The target was the 50S ribosomal protein L18e from an uncultured archaeon: MVNMMADKKQASKTSPFWKRVDELLSRSTRQKKTGVNLSRLDGLTQANQSVVVCSKVLGTGALTHALTVAAPKFSATAAASISKTGGKVVELDKLRASNPTGKDLIILI

The starting design was an 87-residue minibinder: QNEEDDEDYEFEFQMRIGDYPIITRLPGNPSPEVMRRMAREMEKWERENPGKIPSVAEMRRIFRRVQREYNREERRRRKLGLPPLQQ

Co-folded model of the target and the binder:
Amino acid sequence: MVNMMADKKQASKTSPFWKRVDELLSRSTRQKKTGVNLSRLDGLTQANQSVVVCSKVLGTGALTHALTVAAPKFSATAAASISKTGGKVVELDKLRASNPTGKDLIILI
Amino acid sequence: QNEEDDEDYEFEFQMRIGDYPIITRLPGNPSPEVMRRMAREMEKWERENPGKIPSVAEMRRIFRRVQREYNREERRRRKLGLPPLQQ
């Protein structure tokens, strides 16, 4: 099932993409979500995708391809595994600064 | 039909891969009917690609095709004097 909402692009301080990320991060904290492990990330994603995960990335499992992953928290094992697979661990604030509109990013909830 | 400045608009696109909702933003200003057609195409994608997230480029390409087909049908109906497609 898919859901779509359109709006006009506007010159604002915070893009709609990052406002949505902020809302999802607040919701994740309130609902005490346990996070997303590497096996789940591996099964959902394809090589060289850039994804924003709105919960902690957990080190259980393994990756078989390179990913650029931004998240609020990573376990030490998860960060190491992402790097070892040729991917990249990115801080959310840094990604927001370099990609303020969120172009070509996918949010994993 | 009003086609001006779709490059000035973007929309939030959300779909579910198994139990995982994903969200991205795509350029465009789809009508409700274009949105319904996009939803059907992405449900087909999900059936054909279980457990995988389409790339943003793939989603953009599919949306552009859906929008073009809708626009072509609207132009054809106008030329024939038929009622416009349902919004």
């Amino acid at each position: 099932m898919v859901n779509m909402m359109a709006d006009k692009k506007q010159a604002s301080k915070t893009s709609p993409f990052w406002k949505r990320v902020d809302e999802l991060l607040s919701r994740s904290t309130r609902q005490k979500k346990t996070g997303v492990n590497l096996s789940r990330l591996d099964g959902l994603t394809q090589a060289n995708q850039s994804v924003v995960v709105c919960s902690k990335v957990l080190g259980t499992g393994a990756l078989t391809h390179a990913l650029t992953v931004a998240a609020p928290k990573f376990s030490a094992t998860a960060a190491a595994s992402i790097s070892k697979t040729g991917g990249k661990v990115v801080e959310l604030d840094k990604l927001r600064a370099s990609n303020p509109t969120g172009k070509d990013l996918i949010i994993l909830i | 039909q009003n086609e001006e400045d779709d490059e000035d608009y973007e929309f939030e696109f959300q779909m579910r891969i198994g139990d995982y909702p994903i969200i991205t933003r795509l350029p465009g200003n789809p009508s409700p009917e274009v949105m319904r057609r996009m939803a059907r195409e992405m449900e087909k994608w999900e059936r054909e690609n279980p457990g995988k997230i389409p790339s943003v480029a793939e989603m953009r390409r599919i949306f552009r095709r859906v929008q073009r087909e809708y626009n072509r049908e609207e132009r054809r109906r106008r030329k024939l004097g038929l009622p416009p497609l349902q919004q």

The site had two main parts. The binder's first strand ran along the target's N-terminal segment, Met1 to Lys9, while its second paired with the C-terminal strand, Ile106 to Ile109. Nearby target helices presented Pro16, Phe17 and Arg20 in one patch, and Arg40 and Leu44 in another. A binder loop and the helix after it reached target Leu44, Gln46, Asp104 and Ile106. Nothing was tested at the bench: all structures and effects on binding came from computation.

## Round 1

Glu12Gln + Ile53Glu gave a large predicted loss against the starting design, the first incumbent. Binder Glu12, in the first strand, had formed a salt bridge with target Arg20, and loop residue Ile53 had rested against target Leu44 and Ile106. The variant could not be placed reliably. Removing a charge pair and putting a carboxylate among hydrophobic side chains were both plausible costs.

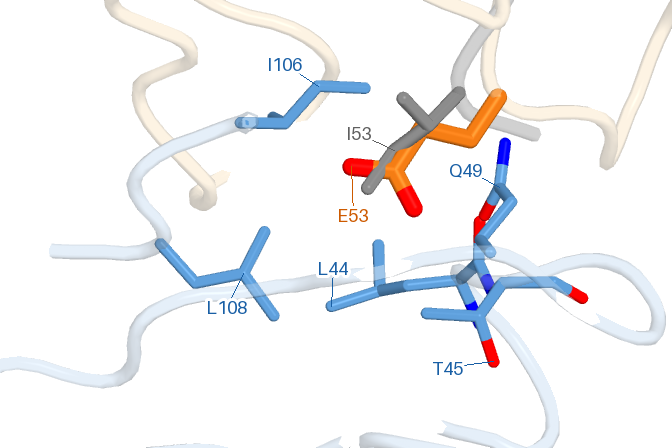
Ile53Glu overlaid on the earlier pose near target Leu44, Ile106 and Leu108, with the old side chain gray, the new one orange and target residues blue. In every panel, a dashed line is a polar contact in that particular model; a bond that most other predictions lack is treated as absent in the text.

## Round 2

Asp8Trp + Ile23Tyr was predicted to weaken binding severely. Binder Asp8, in a loop, had made a backbone hydrogen bond with target Lys9. Ile23, in the second strand, had lain against target Arg20, Ile107 and Ile109. No dependable complex emerged, although a tyrosine ring may have fitted poorly in a space suited to a branched aliphatic side chain.

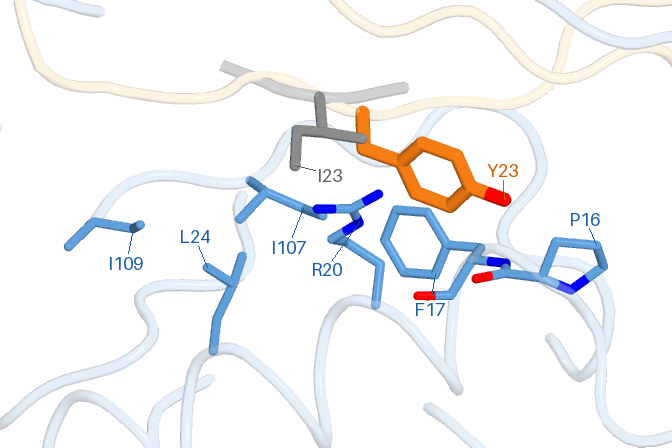
Ile23Tyr among target Phe17, Arg20, Leu24, Ile107 and Ile109.

## Round 3

Asp8Ser + Phe13Met left predicted binding essentially unchanged, and the incumbent stayed. Ser8 lacked the backbone bond to target Lys9, and Met13, in the first strand, did not maintain the phenylalanine's contacts with target Val2 and Met4. These interactions therefore appeared dispensable in this design.

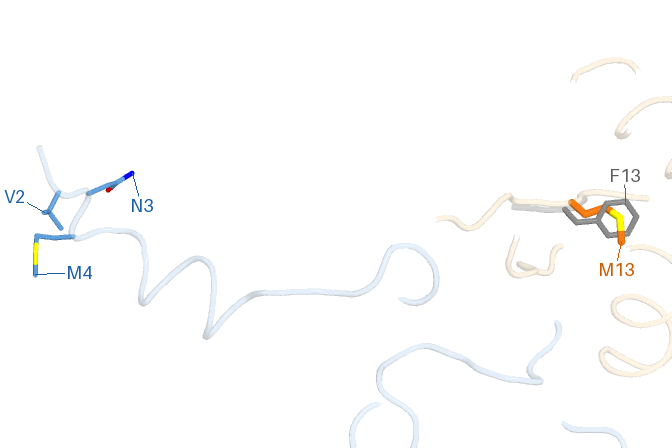
Phe13Met beside target Val2, Asn3 and Met4.

## Round 4

The calculation disfavored Asp8Gly + Lys52Arg. Binder Lys52, in the loop before the second helix, had hydrogen-bonded to the backbone of target Gly43. Arginine retained the charge with a broader end group, while glycine would have loosened the loop at position 8. The variant's binding mode was uncertain, leaving the cause unresolved.

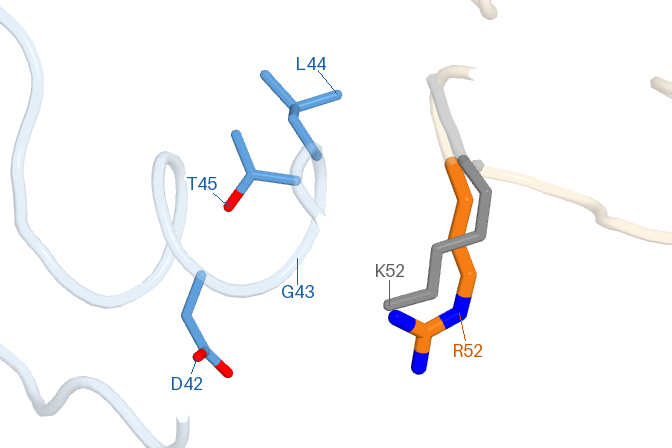
Lys52Arg near target Asp42, Gly43, Leu44 and Thr45.

## Round 5

Tyr9Trp + Arg25Phe produced a predicted gain and became the incumbent. In the first strand, Trp9 kept the tyrosine's contact with target Lys8 and added Asp7. In the second, Phe25 gave up the arginine's salt bridge with target Asp7 but lay against Pro16, Phe17 and now Arg20. Binder Glu10 and Pro30 also gained contacts with target Pro16 and Met4, respectively, while binder Pro21 lost its backbone bond to target Ile109. Broader aromatic packing may have outweighed the lost polar interactions, though neither mutation was tried alone.

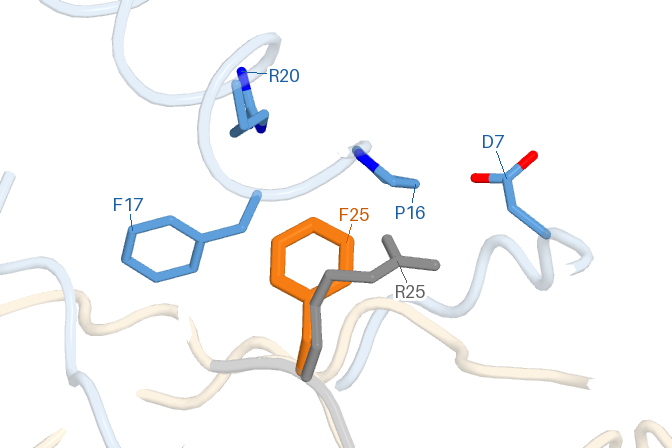
Arg25Phe with target Asp7, Pro16, Phe17 and Arg20.

## Round 6

Glu12Gln + Gln14His was expected to hurt considerably. Gln12 kept its backbone pairing with target Met5, but the salt bridge with Arg20 became an ordinary hydrogen bond. His14, further along the strand, still engaged target Asn3, while the new contacts of binder Glu10 and Pro30 disappeared. This second setback involving Glu12Gln suggested that the charge mattered.

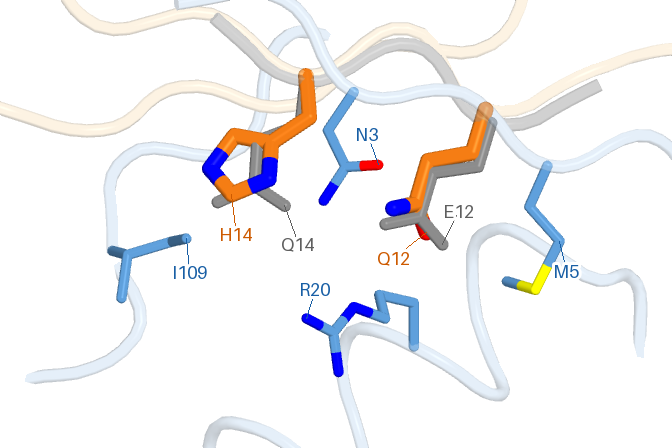
Glu12Gln + Gln14His with target Asn3, Met5, Arg20 and Ile109.

## Round 7

With Ile17Tyr + Met59Phe, the design was expected to be a much weaker binder. Ile17, in the binder's first strand, had touched target Leu44, and Met59, in its second helix, had touched target Ile106. Either rigid ring might have crowded this hydrophobic surface, but there was no trustworthy structure to check.

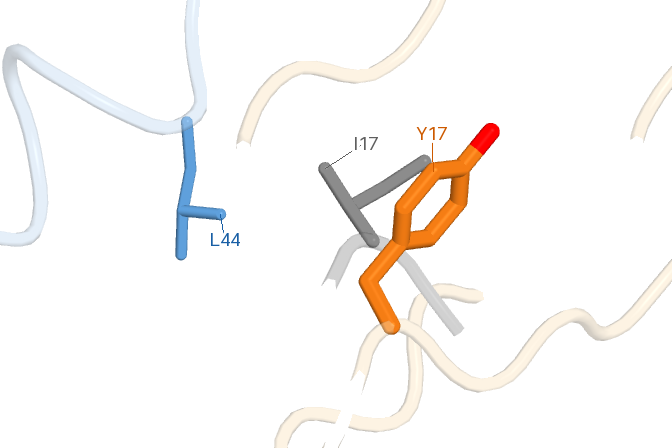
Ile17Tyr next to target Leu44.

## Round 8

Gln14Glu + Ile53Met was predicted to strengthen binding, and this variant replaced the incumbent. Glu14 lost the glutamine's hydrogen bond to target Asn3 and only grazed Met1 and Val2. Met53 stayed against target Leu44 and kept a backbone bond to Gln46, but made fewer contacts than isoleucine had. Binder Ile22 gained target Leu44, while binder Pro21 and Ile23 lost some packing. Flexible, nonpolar methionine was a reasonable match for the site, but these contacts did not explain the gain.

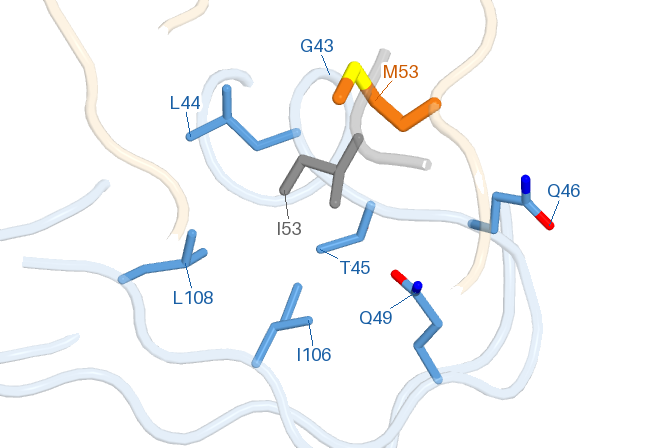
Ile53Met among target Leu44, Gln46, Gln49, Ile106 and Leu108.

## Round 9

A large predicted loss followed Glu10Gly + Ser55Trp. Binder Glu10 had paired with the backbone of target Asp7 and lain against Lys9, whereas loop residue Ser55 had only brushed target Gln46 and Gln49. The complex could not be modelled with confidence. Glycine may have made the strand too flexible, or tryptophan may have lacked room.

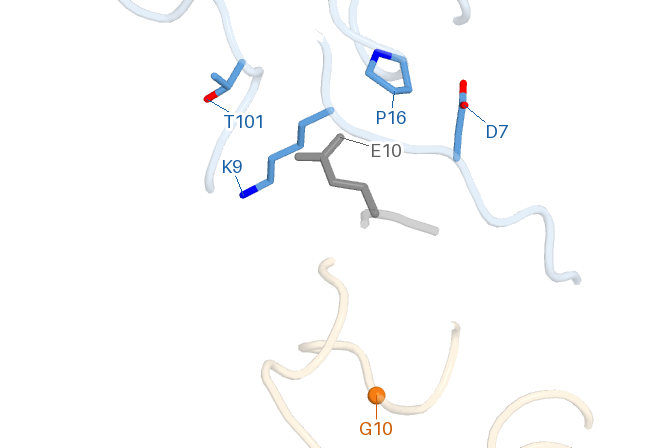
Glu10Gly overlaid on the earlier pose near target Asp7, Lys9 and Pro16.

## Round 10

The calculation favored Tyr20Phe + Pro21Leu, which was carried forward. Both mutations lay in the second strand. Without the tyrosine hydroxyl, Phe20 kept target Arg40 and Leu44 and added the hydrophobic Val36 and Leu108. Pro21 had by then only skimmed the target's C-terminal strand, whereas Leu21 packed against Ile109 and bonded to its backbone. Unlike proline, leucine has an amide hydrogen available for strand pairing. Binder Ile23 also regained target Ile109, and binder Lys52 bonded to the backbone of target Asp42 and Gly43, although binder Ile22 lost target Leu44. Better burial and better pairing could both have contributed.

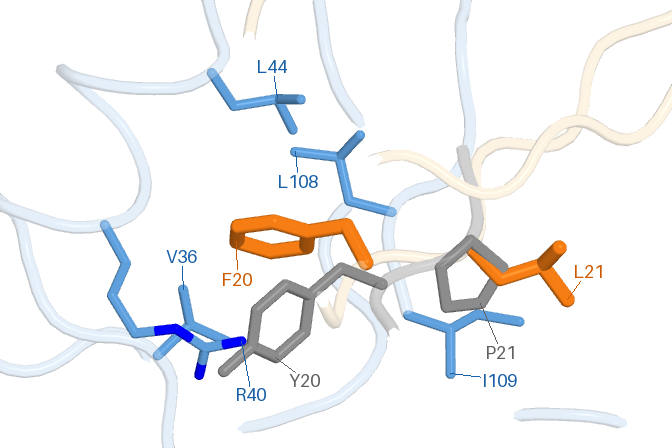
Tyr20Phe + Pro21Leu with target Val36, Arg40, Leu44, Leu108 and Ile109.

## Round 11

Ile17Trp + Trp45Phe was expected to hurt. Trp17 still touched only target Leu44, and Phe45, in the first helix, lost the tryptophan's marginal contact with target Gln46. Binder Lys52 exchanged target Gly43 for Gln46, and binder Met53 lost a bond to target Gln49. Together with round 7, this suggested that a large ring at position 17 disturbed the packing around Leu44.

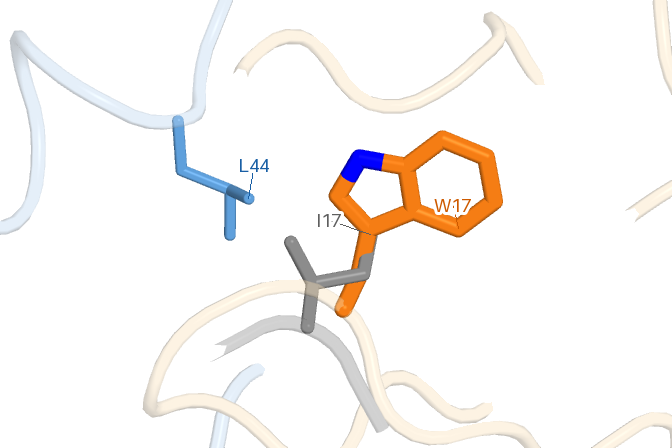
Ile17Trp against target Leu44.

## Round 12

Glu10Pro + Val56Tyr made no appreciable difference to predicted binding and was not retained. Pro10 lost the backbone bond to target Asp7 and touched Pro16 instead of Lys9. Tyr56, in the second helix, kept target Asp104 but traded Ile106 for Lys103. The binder shifted, shedding contacts with target Met4, Ala6 and Lys8. The new arrangement may have compensated, but the contacts did not show how.

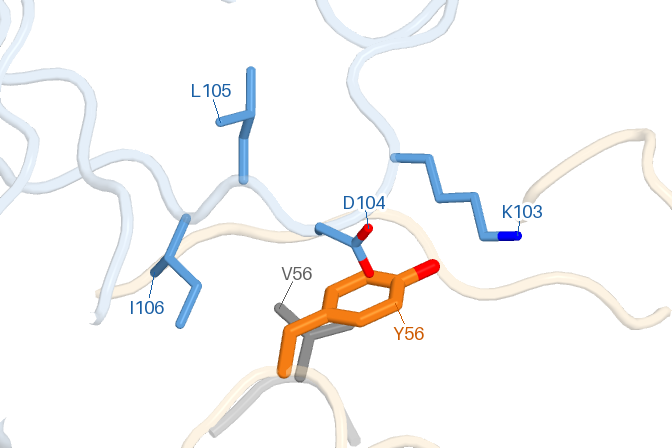
Val56Tyr beside target Lys103, Asp104, Leu105 and Ile106.

## Round 13

Glu12Tyr + Val56His was strongly disfavored by the calculation and yielded no reliable pose. Tyrosine could not reproduce the salt bridge between binder Glu12 and target Arg20, and histidine put a polar ring where valine had met target Asp104 and Ile106. Since a ring at position 56 had just been tolerated, position 12 was the likelier cause.

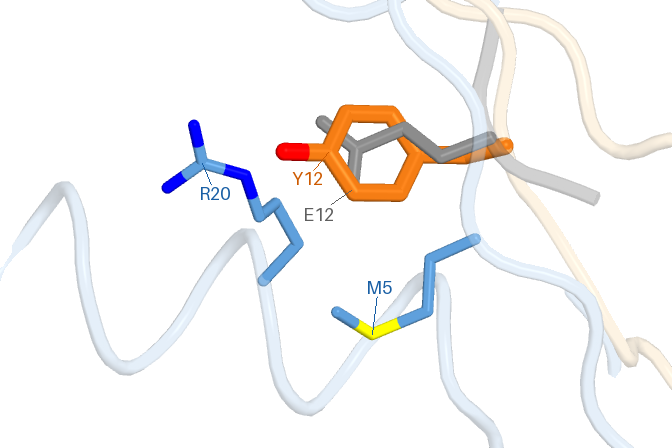
Glu12Tyr overlaid on the earlier pose near target Met5 and Arg20.

## Round 14

Predicted binding held level with Asp8Pro + Phe25Tyr, so the incumbent stood. Pro8 lost the backbone bond to target Lys9, while Tyr25 reproduced the phenylalanine's contacts with target Pro16, Phe17 and Arg20. That patch apparently accepted an aromatic ring with or without a hydroxyl.

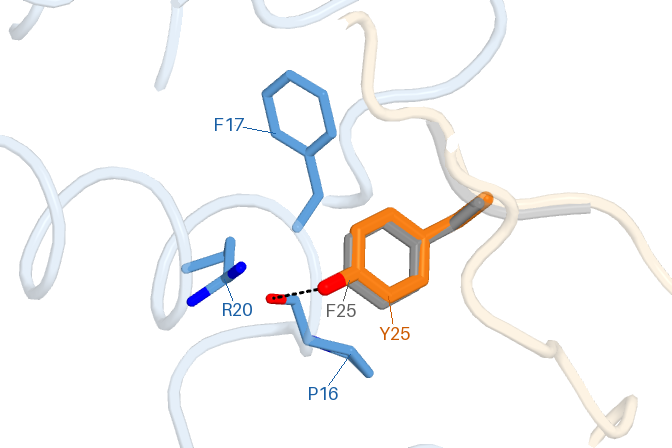
Phe25Tyr against target Pro16, Phe17 and Arg20.

## Round 15

Ile22Leu + Ile23His brought a large predicted loss. In the second strand, Leu22 kept target Ile106 but lost Leu108, and His23 kept target Ile107 but lost Ile109. Binder Lys52 also lost several target contacts, and new ones made by binder Arg16 and Met53 did not compensate. Beta-branched isoleucine favors strands and probably fitted this hydrophobic stretch better, consistent with round 2.

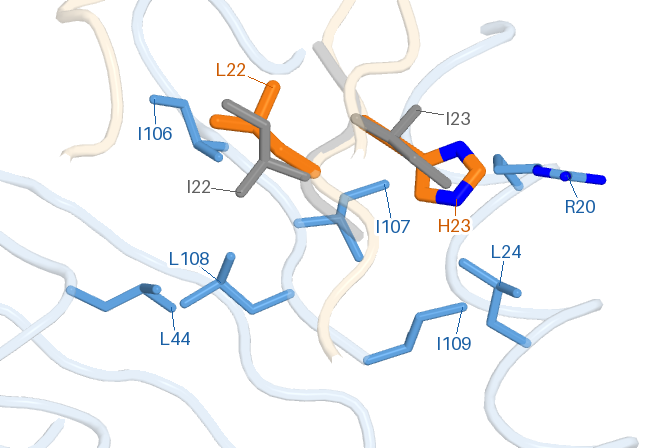
Ile22Leu + Ile23His along target Ile106, Ile107, Leu108 and Ile109.

## Round 16

Asp8Asn + Phe20Ala was predicted to weaken binding. Asn8 lost the bond to target Lys9 and only grazed Gln10. Of the phenylalanine's partners, target Val36, Arg40, Leu44 and Leu108, Ala20 retained only Leu44, and binder Ile22, Ile23 and Lys52 also lost contacts. Because the Lys9 bond had been expendable in rounds 3 and 14, removal of the ring was the more probable cost.

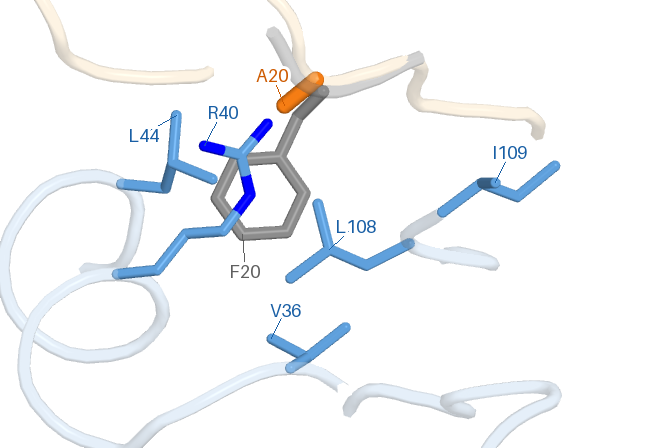
Phe20Ala among target Val36, Arg40, Leu44 and Leu108.

## Round 17

Glu12Asp + Met35Leu was expected to be a weaker binder than the incumbent. Asp12 kept the salt bridge with target Arg20, but lost backbone pairing with Met5 and sat close to the like charge of Asp7. Leu35, in the first helix, touched target Ala6 instead of Met4. The result suggested that position 12 needed glutamate's reach as well as its charge.

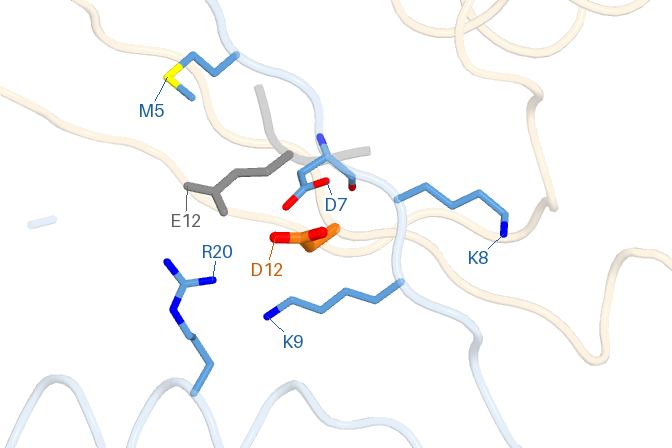
Glu12Asp with target Met5, Asp7 and Arg20.

## Round 18

Glu4Arg + Met59Phe was neutral in the calculation and was not adopted. Binder position 4, in the N-terminal loop, made no persistent target contact with either charge. Phe59 touched target Ile106 as methionine had, while binder Ile22 moved from target Ile106 and Leu108 to Leu44. Tolerance of Phe59 pointed toward Ile17Tyr as the problem in round 7, although the background had since changed.

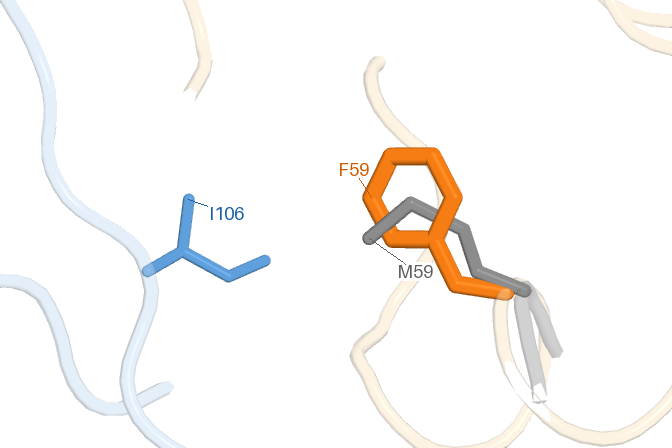
Met59Phe against target Ile106.

## The final design and the target's preferences

The best design was the incumbent from round 10: QNEEDDEDWEFEFEMRIGDFLIITFLPGNPSPEVMRRMAREMEKWERENPGKMPSVAEMRRIFRRVQREYNREERRRRKLGLPPLQQ

It carried Tyr9Trp + Gln14Glu + Tyr20Phe + Pro21Leu + Arg25Phe + Ile53Met and was predicted to bind much more strongly than the starting design. In its confidently modelled interface, Glu14 touched target Asn3 and joined Glu12 in pairing with target Arg20, while Met53 reached target Leu44, Ile106 and Leu108.

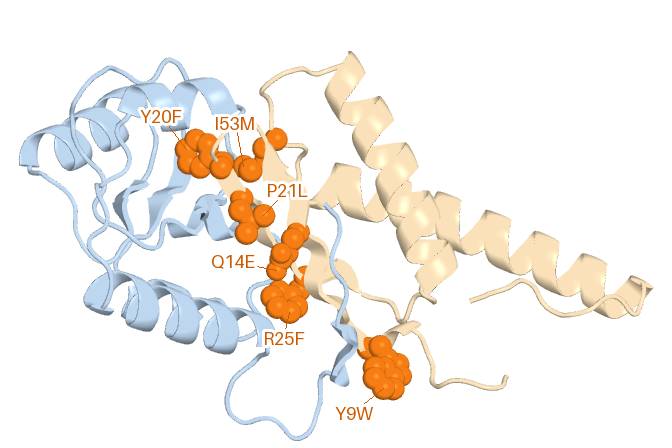
The final complex, with the target pale blue, the binder pale orange and side chains that differ from the start shown as orange spheres.

Because mutations came in pairs, preferences at single positions remained inferences. The predictions favored a binder that paired its backbone with both terminal strands of the target. Along the N-terminal one, they favored tryptophan at binder position 9 and glutamate at 12, facing target Arg20, with another glutamate at 14. Along the C-terminal one, they favored a hydrophobic run: Phe20 against target Val36, Leu44 and Leu108, Leu21 pairing with target Ile109, and isoleucines at 22 and 23. An aromatic ring at 25 suited target Pro16 and Phe17, and aliphatic side chains at 17 and 53 suited target Leu44.

The calculation disfavored designs that neutralized or shortened binder Glu12, put rings at 17 or 23, truncated Phe20, or introduced a negative charge at 53. Changes at binder positions 4, 13 and 59 were tolerated in at least one design, but brought no predicted gain.